Fitting a helical minibinder to a Runella DUF2442 protein

This site on a DUF2442 domain-containing protein from Runella mixes exposed hydrophobic side chains on its strands with loops rich in carboxylates. A binder has to cover the greasy parts while compensating any polar group it takes out of water. The structures here were all modelled, so every effect on binding is a prediction, with no measurement behind it.

Target sequence: MTQLQGYIGIQPTIKKIGFTSGGKMSVEFLDGRKIVTPLNRFPSIEKLSAQQRKAWQIIDGIMFSFVDCDEVYHISQLLGKDEFEK

Starting binder sequence: PKISPDMSIEEMLQFLVRNGRKDPEILREFHEELSQYVESPEDRRLLRKVYKYLLKEVEEAANQ

Predicted complex (target, then binder):
Amino acid sequence: MTQLQGYIGIQPTIKKIGFTSGGKMSVEFLDGRKIVTPLNRFPSIEKLSAQQRKAWQIIDGIMFSFVDCDEVYHISQLLGKDEFEK
Amino acid sequence: PKISPDMSIEEMLQFLVRNGRKDPEILREFHEELSQYVESPEDRRLLRKVYKYLLKEVEEAANQ
């Protein structure tokens, strides 16, 4: 049985969303990967209070929002490539 | 899978994301059918928010 290296063929699936002490958003996946991103390109998230940021919403493991956020985001927007949708 | 009145909001959203990405008319019809089974205002708002996101994606793909 051949074992592939890296994440070839693995769909990233959101486990949880958090925020770092430096004001960045952290998206953790079930496979253990974590993407930490500044919020300057996510103004609808950036404007949320600390309490509002706790109310994150995960949609089908690949999309996310917050109760008081009007926008929905896909995980591909974290890196700017569509390769994670496969 | 088929839309049924006993679906959870998670199942409804999953259905919409997985089955609604090809045609704005089909997406709209799915959203309308699912909406009739949504019990809470919070879930209705979440379903509509996701529907609007998917509609924008589907319409942009059609204009490509």

The binder met the target with its first and third helices. On the first, Leu13 lay against target Ile59, while Gln14, Val17 and Arg18 gathered around target Asp60. The third ran across the strands and adjoining loops. Each mutant was built on the running best, initially this design, and compared with it.

The first mutant was Lys49Arg + Tyr53Glu, both on the third helix. Lys49 had hydrogen bonded to target Gln57 and Ser65 and to the backbone of Phe66 and Cys69, while Tyr53 rested on target Met63 and Val72. Swapping in the pair was predicted to leave a far weaker binder. No reliable pose emerged. A carboxylate is a poor cover for hydrophobic side chains, though either substitution could have been responsible.

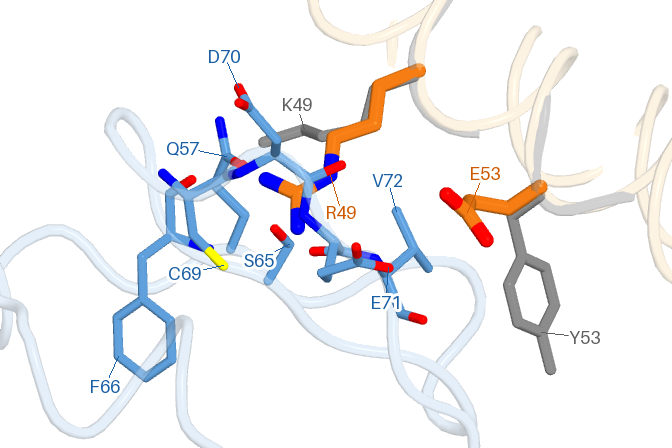
Lys49Arg + Tyr53Glu laid onto the earlier pose near target Gln57, Ser65 and Val72, with old side chains gray, new ones orange and target residues blue. Each close-up shows one of several predicted models, with close polar atoms joined by dashes; a bond that most other predictions lack is treated as absent in the text.

Lys49Arg + Glu57Gln paired the same change to the hydrogen-bonding lysine with one at a third-helix glutamate that had no steady contact. The target was predicted to be bound far worse than by the running best. Arg49 kept the backbone hydrogen bonds but lost those to target Gln57 and Ser65. The binder's new Gln57 reached target Phe84, and its Arg21 and Tyr53 engaged target Glu83, to no net benefit. I suspect the broad guanidinium could not reproduce the geometry of lysine's compact ammonium group.

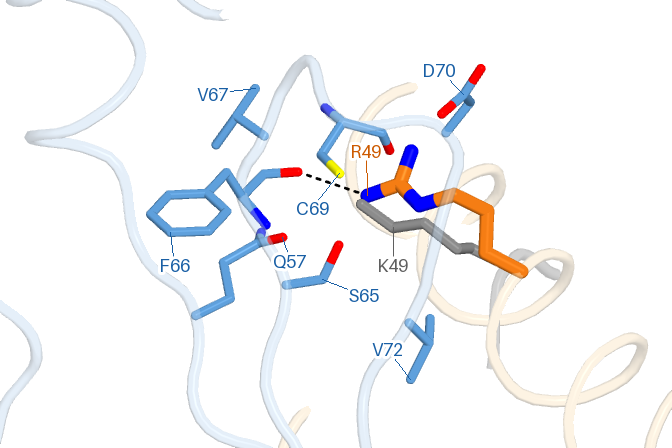
Lys49Arg beside target Gln57, Ser65, Phe66 and Cys69.

Leu13Phe + Lys49Tyr put aromatic rings in place of the leucine on target Ile59 and the lysine by target Ser65. With these in place, predicted binding fell steeply, and the model could not place the binder with confidence. Tyrosine lacks lysine's charge and its ability to donate several hydrogen bonds, although Phe13 may also have hurt.

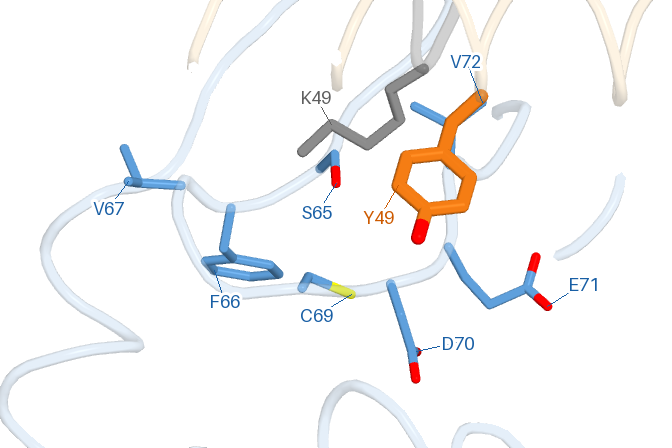
Lys49Tyr near target Ser65, Phe66, Cys69 and Asp70.

Asn19Glu + Glu57Ala changed residues on the first and third helices, neither in steady contact with the target. The computed change in binding was an increase. Glu19 stayed out of contact, while Ala57 settled against target Phe84. A methyl group plausibly suited that ring better than a carboxylate, but the substitutions were not separated. Both were carried forward.

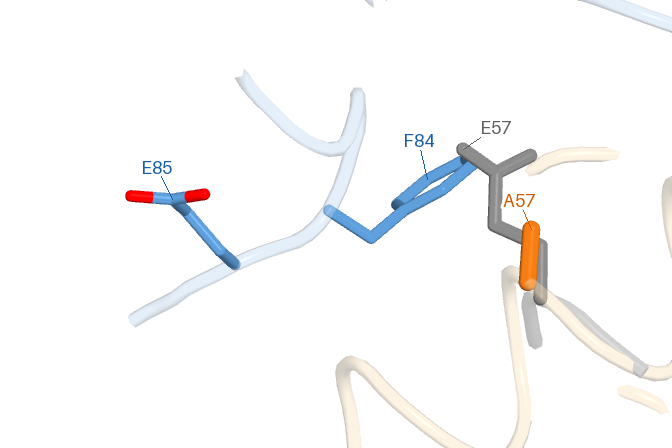
Glu57Ala beside target Phe84 and Glu85.

Val50Tyr + Tyr53Leu altered the middle of the third helix, where Val50 touched target Ile59 and Tyr53 covered target Met63 and Val72, now with a hydrogen bond to Glu83. In a word, the prediction was worse. The binder adopted another pose, with neither new residue in steady contact. A ring may have been too bulky at position 50, and leucine lacked tyrosine's reach and hydroxyl.

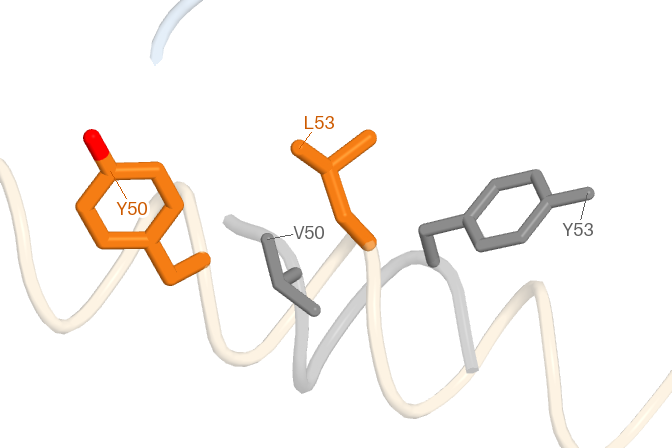
Val50Tyr + Tyr53Leu, with the old binder laid onto the new pose and no target residue near enough to draw.

Val50Lys + Tyr53Val replaced the same residues over target Ile59, Met63 and Val72. Swapping them in left a much weaker binder by prediction, with no dependable pose. Putting a charge by the hydrophobic patch while shortening its main cover probably made it harder to bury.

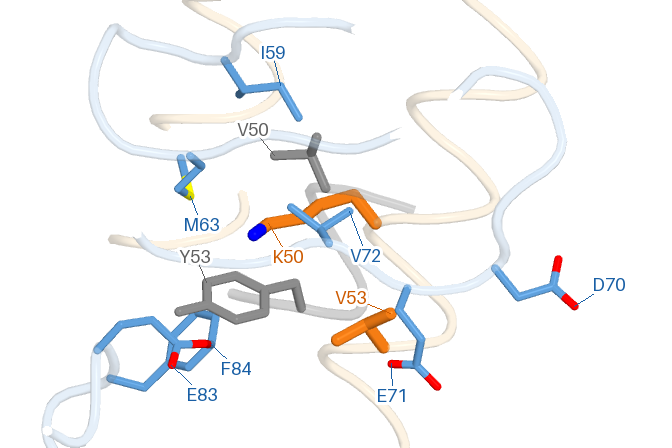
Val50Lys + Tyr53Val near target Ile59, Met63 and Val72.

Tyr53Leu + Leu54Asp changed the tyrosine spanning target Met63, Val72 and Glu83, along with a neighbour that only grazed Met63. The target was expected to be bound far less well than by the running best. The modelled placement became uncertain. Besides the loss of the ring, aspartate is a poor helix former and would be costly to bury near methionine.

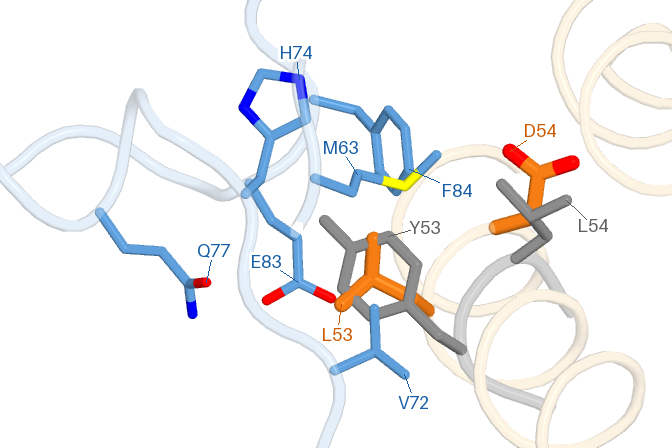
Tyr53Leu + Leu54Asp near target Met63, Val72 and Glu83.

Arg21Met + Ala57Glu replaced a loop arginine that formed a salt bridge with target Glu83, and the alanine on target Phe84. With both in place, predicted binding stayed about level. Neither new residue made a steady contact. The contacts do not explain the tolerance, which cautions against crediting the earlier gain to Ala57 alone. The running best was unchanged.

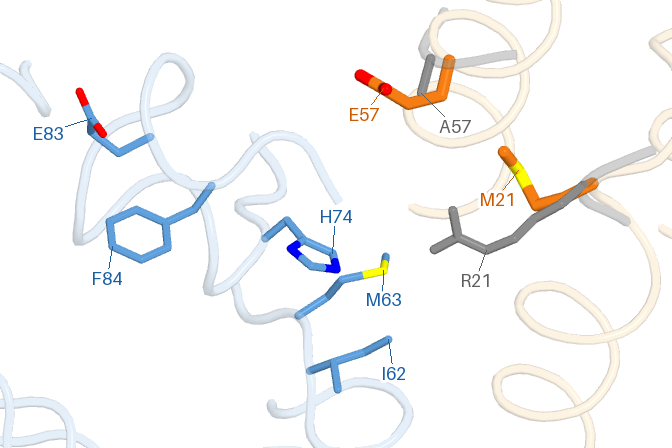
Arg21Met + Ala57Glu near target Met63, Glu83 and Phe84.

Val50Thr + Glu60Ala changed the valine on target Ile59 and a glutamate late in the third helix that lay close to the like charge of target Asp82. The predicted effect was an increase in binding. Thr50 only brushed target Ile59, Met63 and Val72, Ala60 met target Phe84, and binder Glu42 picked up target Val67. Trading charge repulsion for a small nonpolar contact seems the likeliest reason, though threonine's share is unknown. This became the running best.

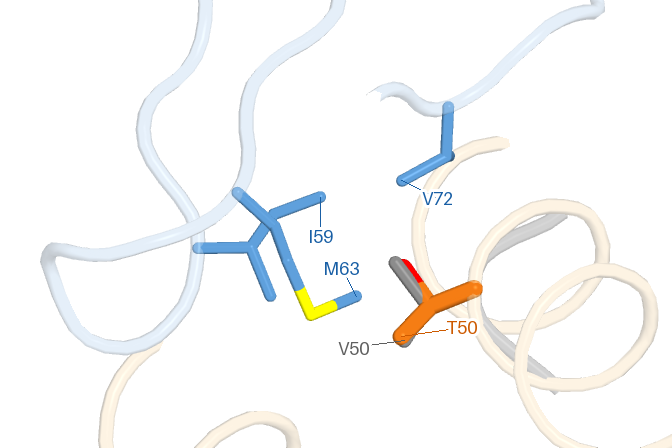
Val50Thr facing target Ile59, Met63 and Val72.

Ala57Asp + Ala60Val replaced both alanines lying against target Phe84. The computed verdict was worse. Neither replacement held a steady contact. Aspartate offers little to a phenyl ring, and both residues favor helices less than alanine does, so the end of the helix may have fitted less well.

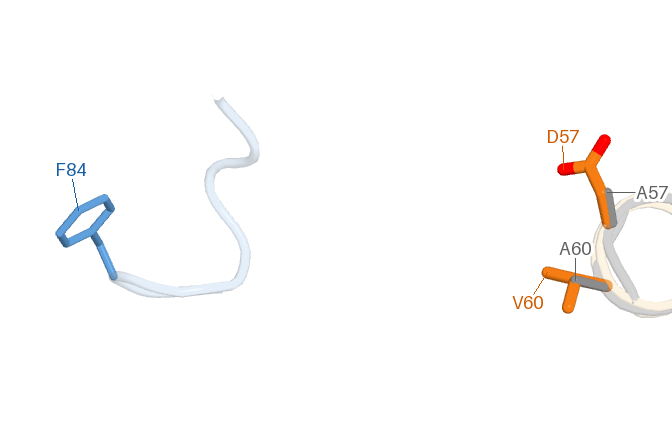
Ala57Asp + Ala60Val near target Phe84.

Arg18Pro + Leu46Glu changed the first-helix arginine salt-bridged to target Asp60 and the third-helix leucine lying on target Gln57 and Ile59. The swap was predicted to leave a far weaker binder. The pose shifted, and both positions lost contact. Proline removes the charge and disrupts a helix, while glutamate is ill suited to covering isoleucine, so either could account for it.

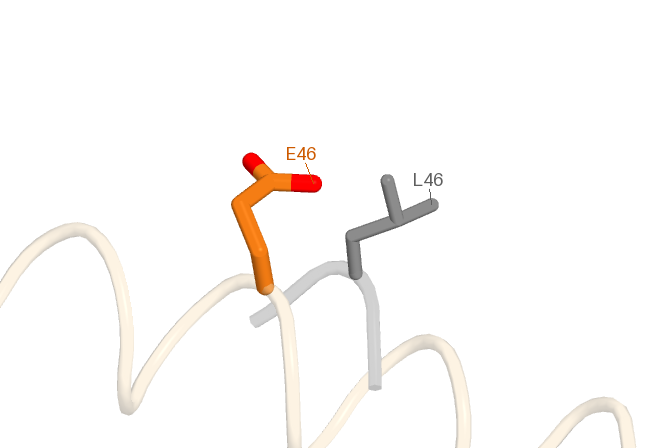
Leu46Glu, with the old binder laid onto the new pose and no target residue within drawing range.

Leu13Val + Tyr53Glu shortened the leucine on target Ile59 and replaced the tyrosine, which by now touched target Met63, Val72 and Phe84. Following these changes, the target was predicted to be bound much worse than by the running best. No convincing pose was found. Glutamate would put a charge on a hydrophobic patch near target Glu83, and valine may have fallen short of Ile59.

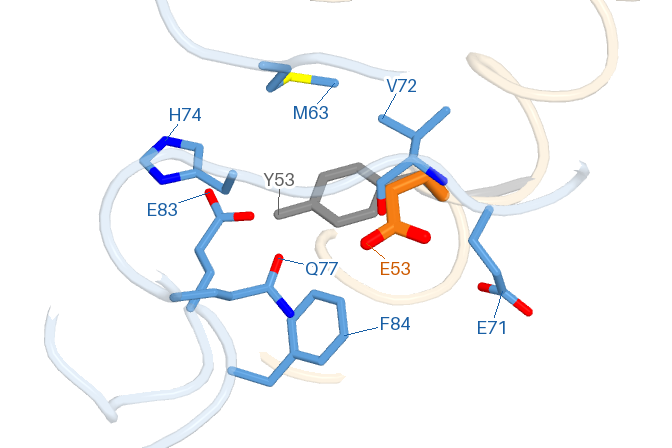
Tyr53Glu laid onto the earlier pose near target Met63, Val72, Glu83 and Phe84.

Val17Asn + Lys49Ile changed the valine against target Asp60 and Met63, and the lysine bonded to target Gln57, Ser65 and the nearby backbone. With these in place, modelled binding fell. Ile49 touched only target Val72, while Asn17 stayed on Met63 and hydrogen bonded to Asp60. Binder Gln14 and Arg45 gained hydrogen bonds to target Asp60 and the Cys69 backbone, respectively, but Arg18 lost its packing on Asp60 and Glu42 left Val67. The new bonds apparently could not replace the lysine's network.

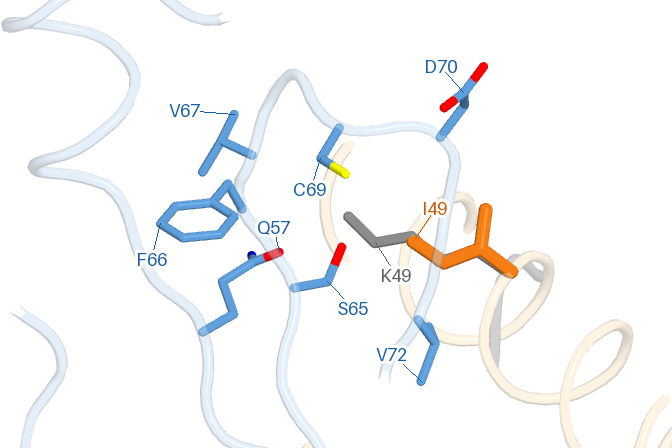
Lys49Ile near target Gln57, Ser65, Cys69 and Val72.

Leu46Tyr + Ala57Trp enlarged the leucine on target Gln57 and Ile59 and the alanine on target Phe84. The computed change was a large decrease in binding. Yet Tyr46 kept the leucine's partners, Trp57 touched target Met63 as well as Phe84, and Thr50 rested more fully on Ile59. These contacts do not explain the loss, although the large rings may have strained the fit.

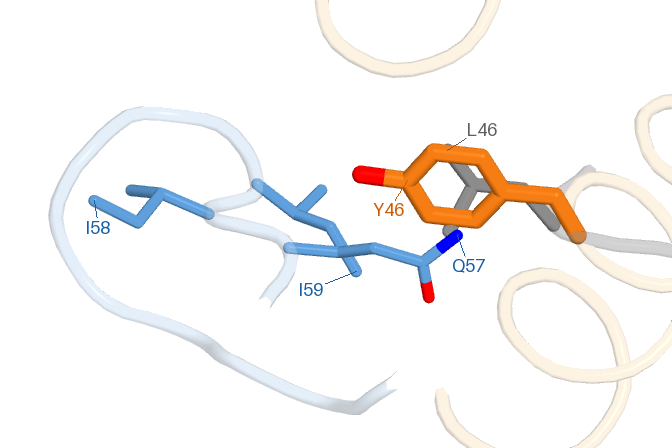
Leu46Tyr beside target Gln57, Ile58 and Ile59.

Val17Ile + Tyr53Met made hydrophobic exchanges at the valine on target Asp60 and Met63 and the tyrosine on target Met63, Val72 and Phe84. In short, the prediction was far worse. The binder had no well-defined placement. A flexible methionine probably could not stand in for a broad, rigid ring, though the extra bulk of Ile17 may have contributed.

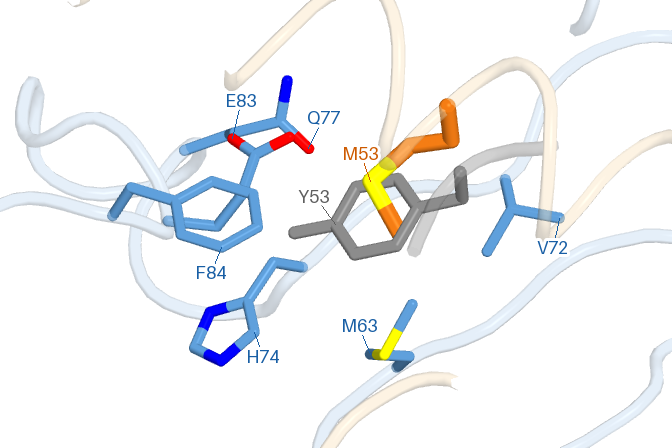
Tyr53Met near target Met63, Val72, Glu83 and Phe84.

Leu13Phe + Ala60Gly changed the leucine on target Ile59 and the alanine on target Phe84. Swapping these in gave a much weaker predicted binder. Phe13 made only a glancing contact with Ile59, and Gly60 had no steady partner. The ring seems to have fitted less well than leucine, while glycine gave up the methyl group and probably loosened the helix.

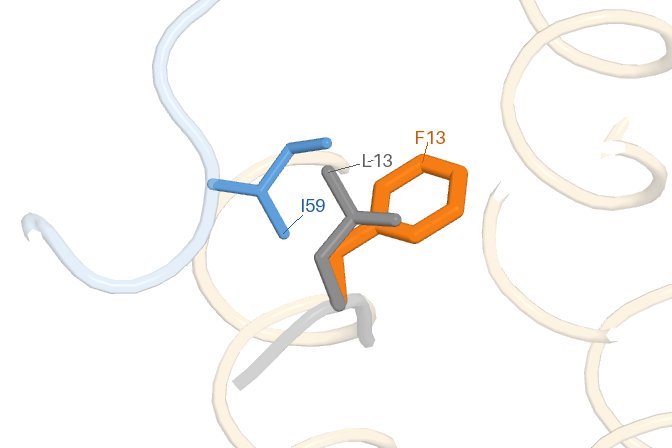
Leu13Phe beside target Ile59.

Arg21Met + Lys56Arg changed the loop arginine, which by now had no steady contact, and a third-helix lysine lying on target Phe84. The target was predicted to be bound better than by the running best. Met21 made no steady contact, whereas Arg56 kept Phe84 and added a salt bridge to target Glu83. Arginine's reach and flat guanidinium plausibly let it serve both neighbours, though it was never tested alone. Both substitutions were kept.

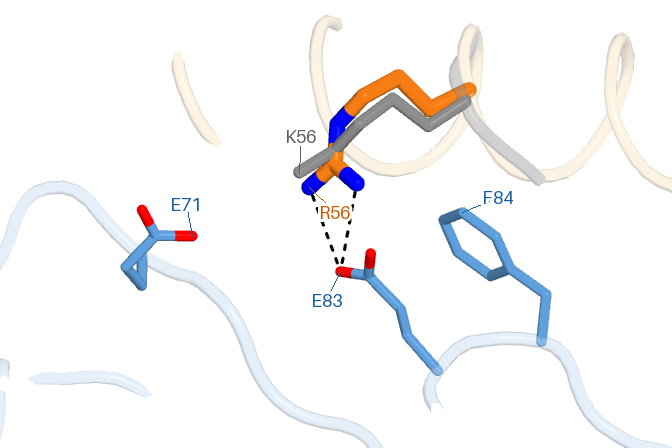
Lys56Arg beside target Glu71, Glu83 and Phe84.

That mutant was the best overall. It carried Asn19Glu + Arg21Met + Val50Thr + Lys56Arg + Glu57Ala + Glu60Ala, had a confidently modelled interface and was predicted to bind far better than the starting design.

Final binder sequence: PKISPDMSIEEMLQFLVREGMKDPEILREFHEELSQYVESPEDRRLLRKTYKYLLRAVEAAANQ

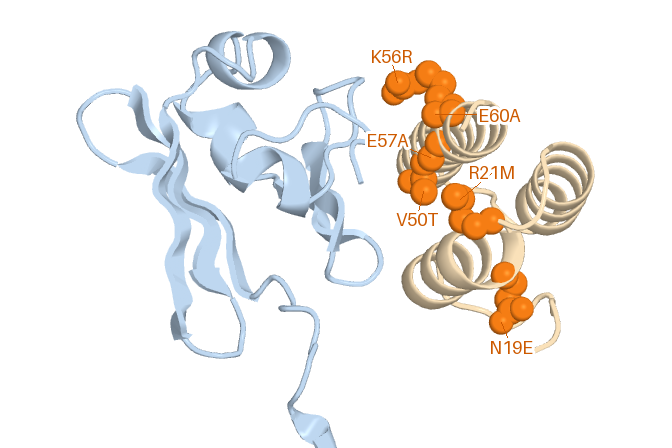
The final complex, with the target pale blue, the binder pale orange and side chains that differ from the start as orange spheres.

For this target, the predictions favor a binder built around Lys49, donating hydrogen bonds to target Gln57, Ser65 and the Phe66 and Cys69 backbone, and Tyr53, spread over target Met63, Val72 and Phe84. Every mutant that replaced either fared worse, although each also carried a second substitution. Around them, the models favor aliphatic side chains of moderate size, with Leu13 and Leu46 on target Ile59 and Val17 on target Met63, and a compact residue such as threonine or valine at position 50.

At the acidic loops, the predictions favor binder Arg18 against target Asp60 and Arg56 against target Glu83, with alanines at binder positions 57 and 60 beside target Phe84. They argue against carboxylates near target Asp82 or over the hydrophobic patch, large rings at binder positions 13, 46, 50 and 57, and proline or glycine within the contacting helices.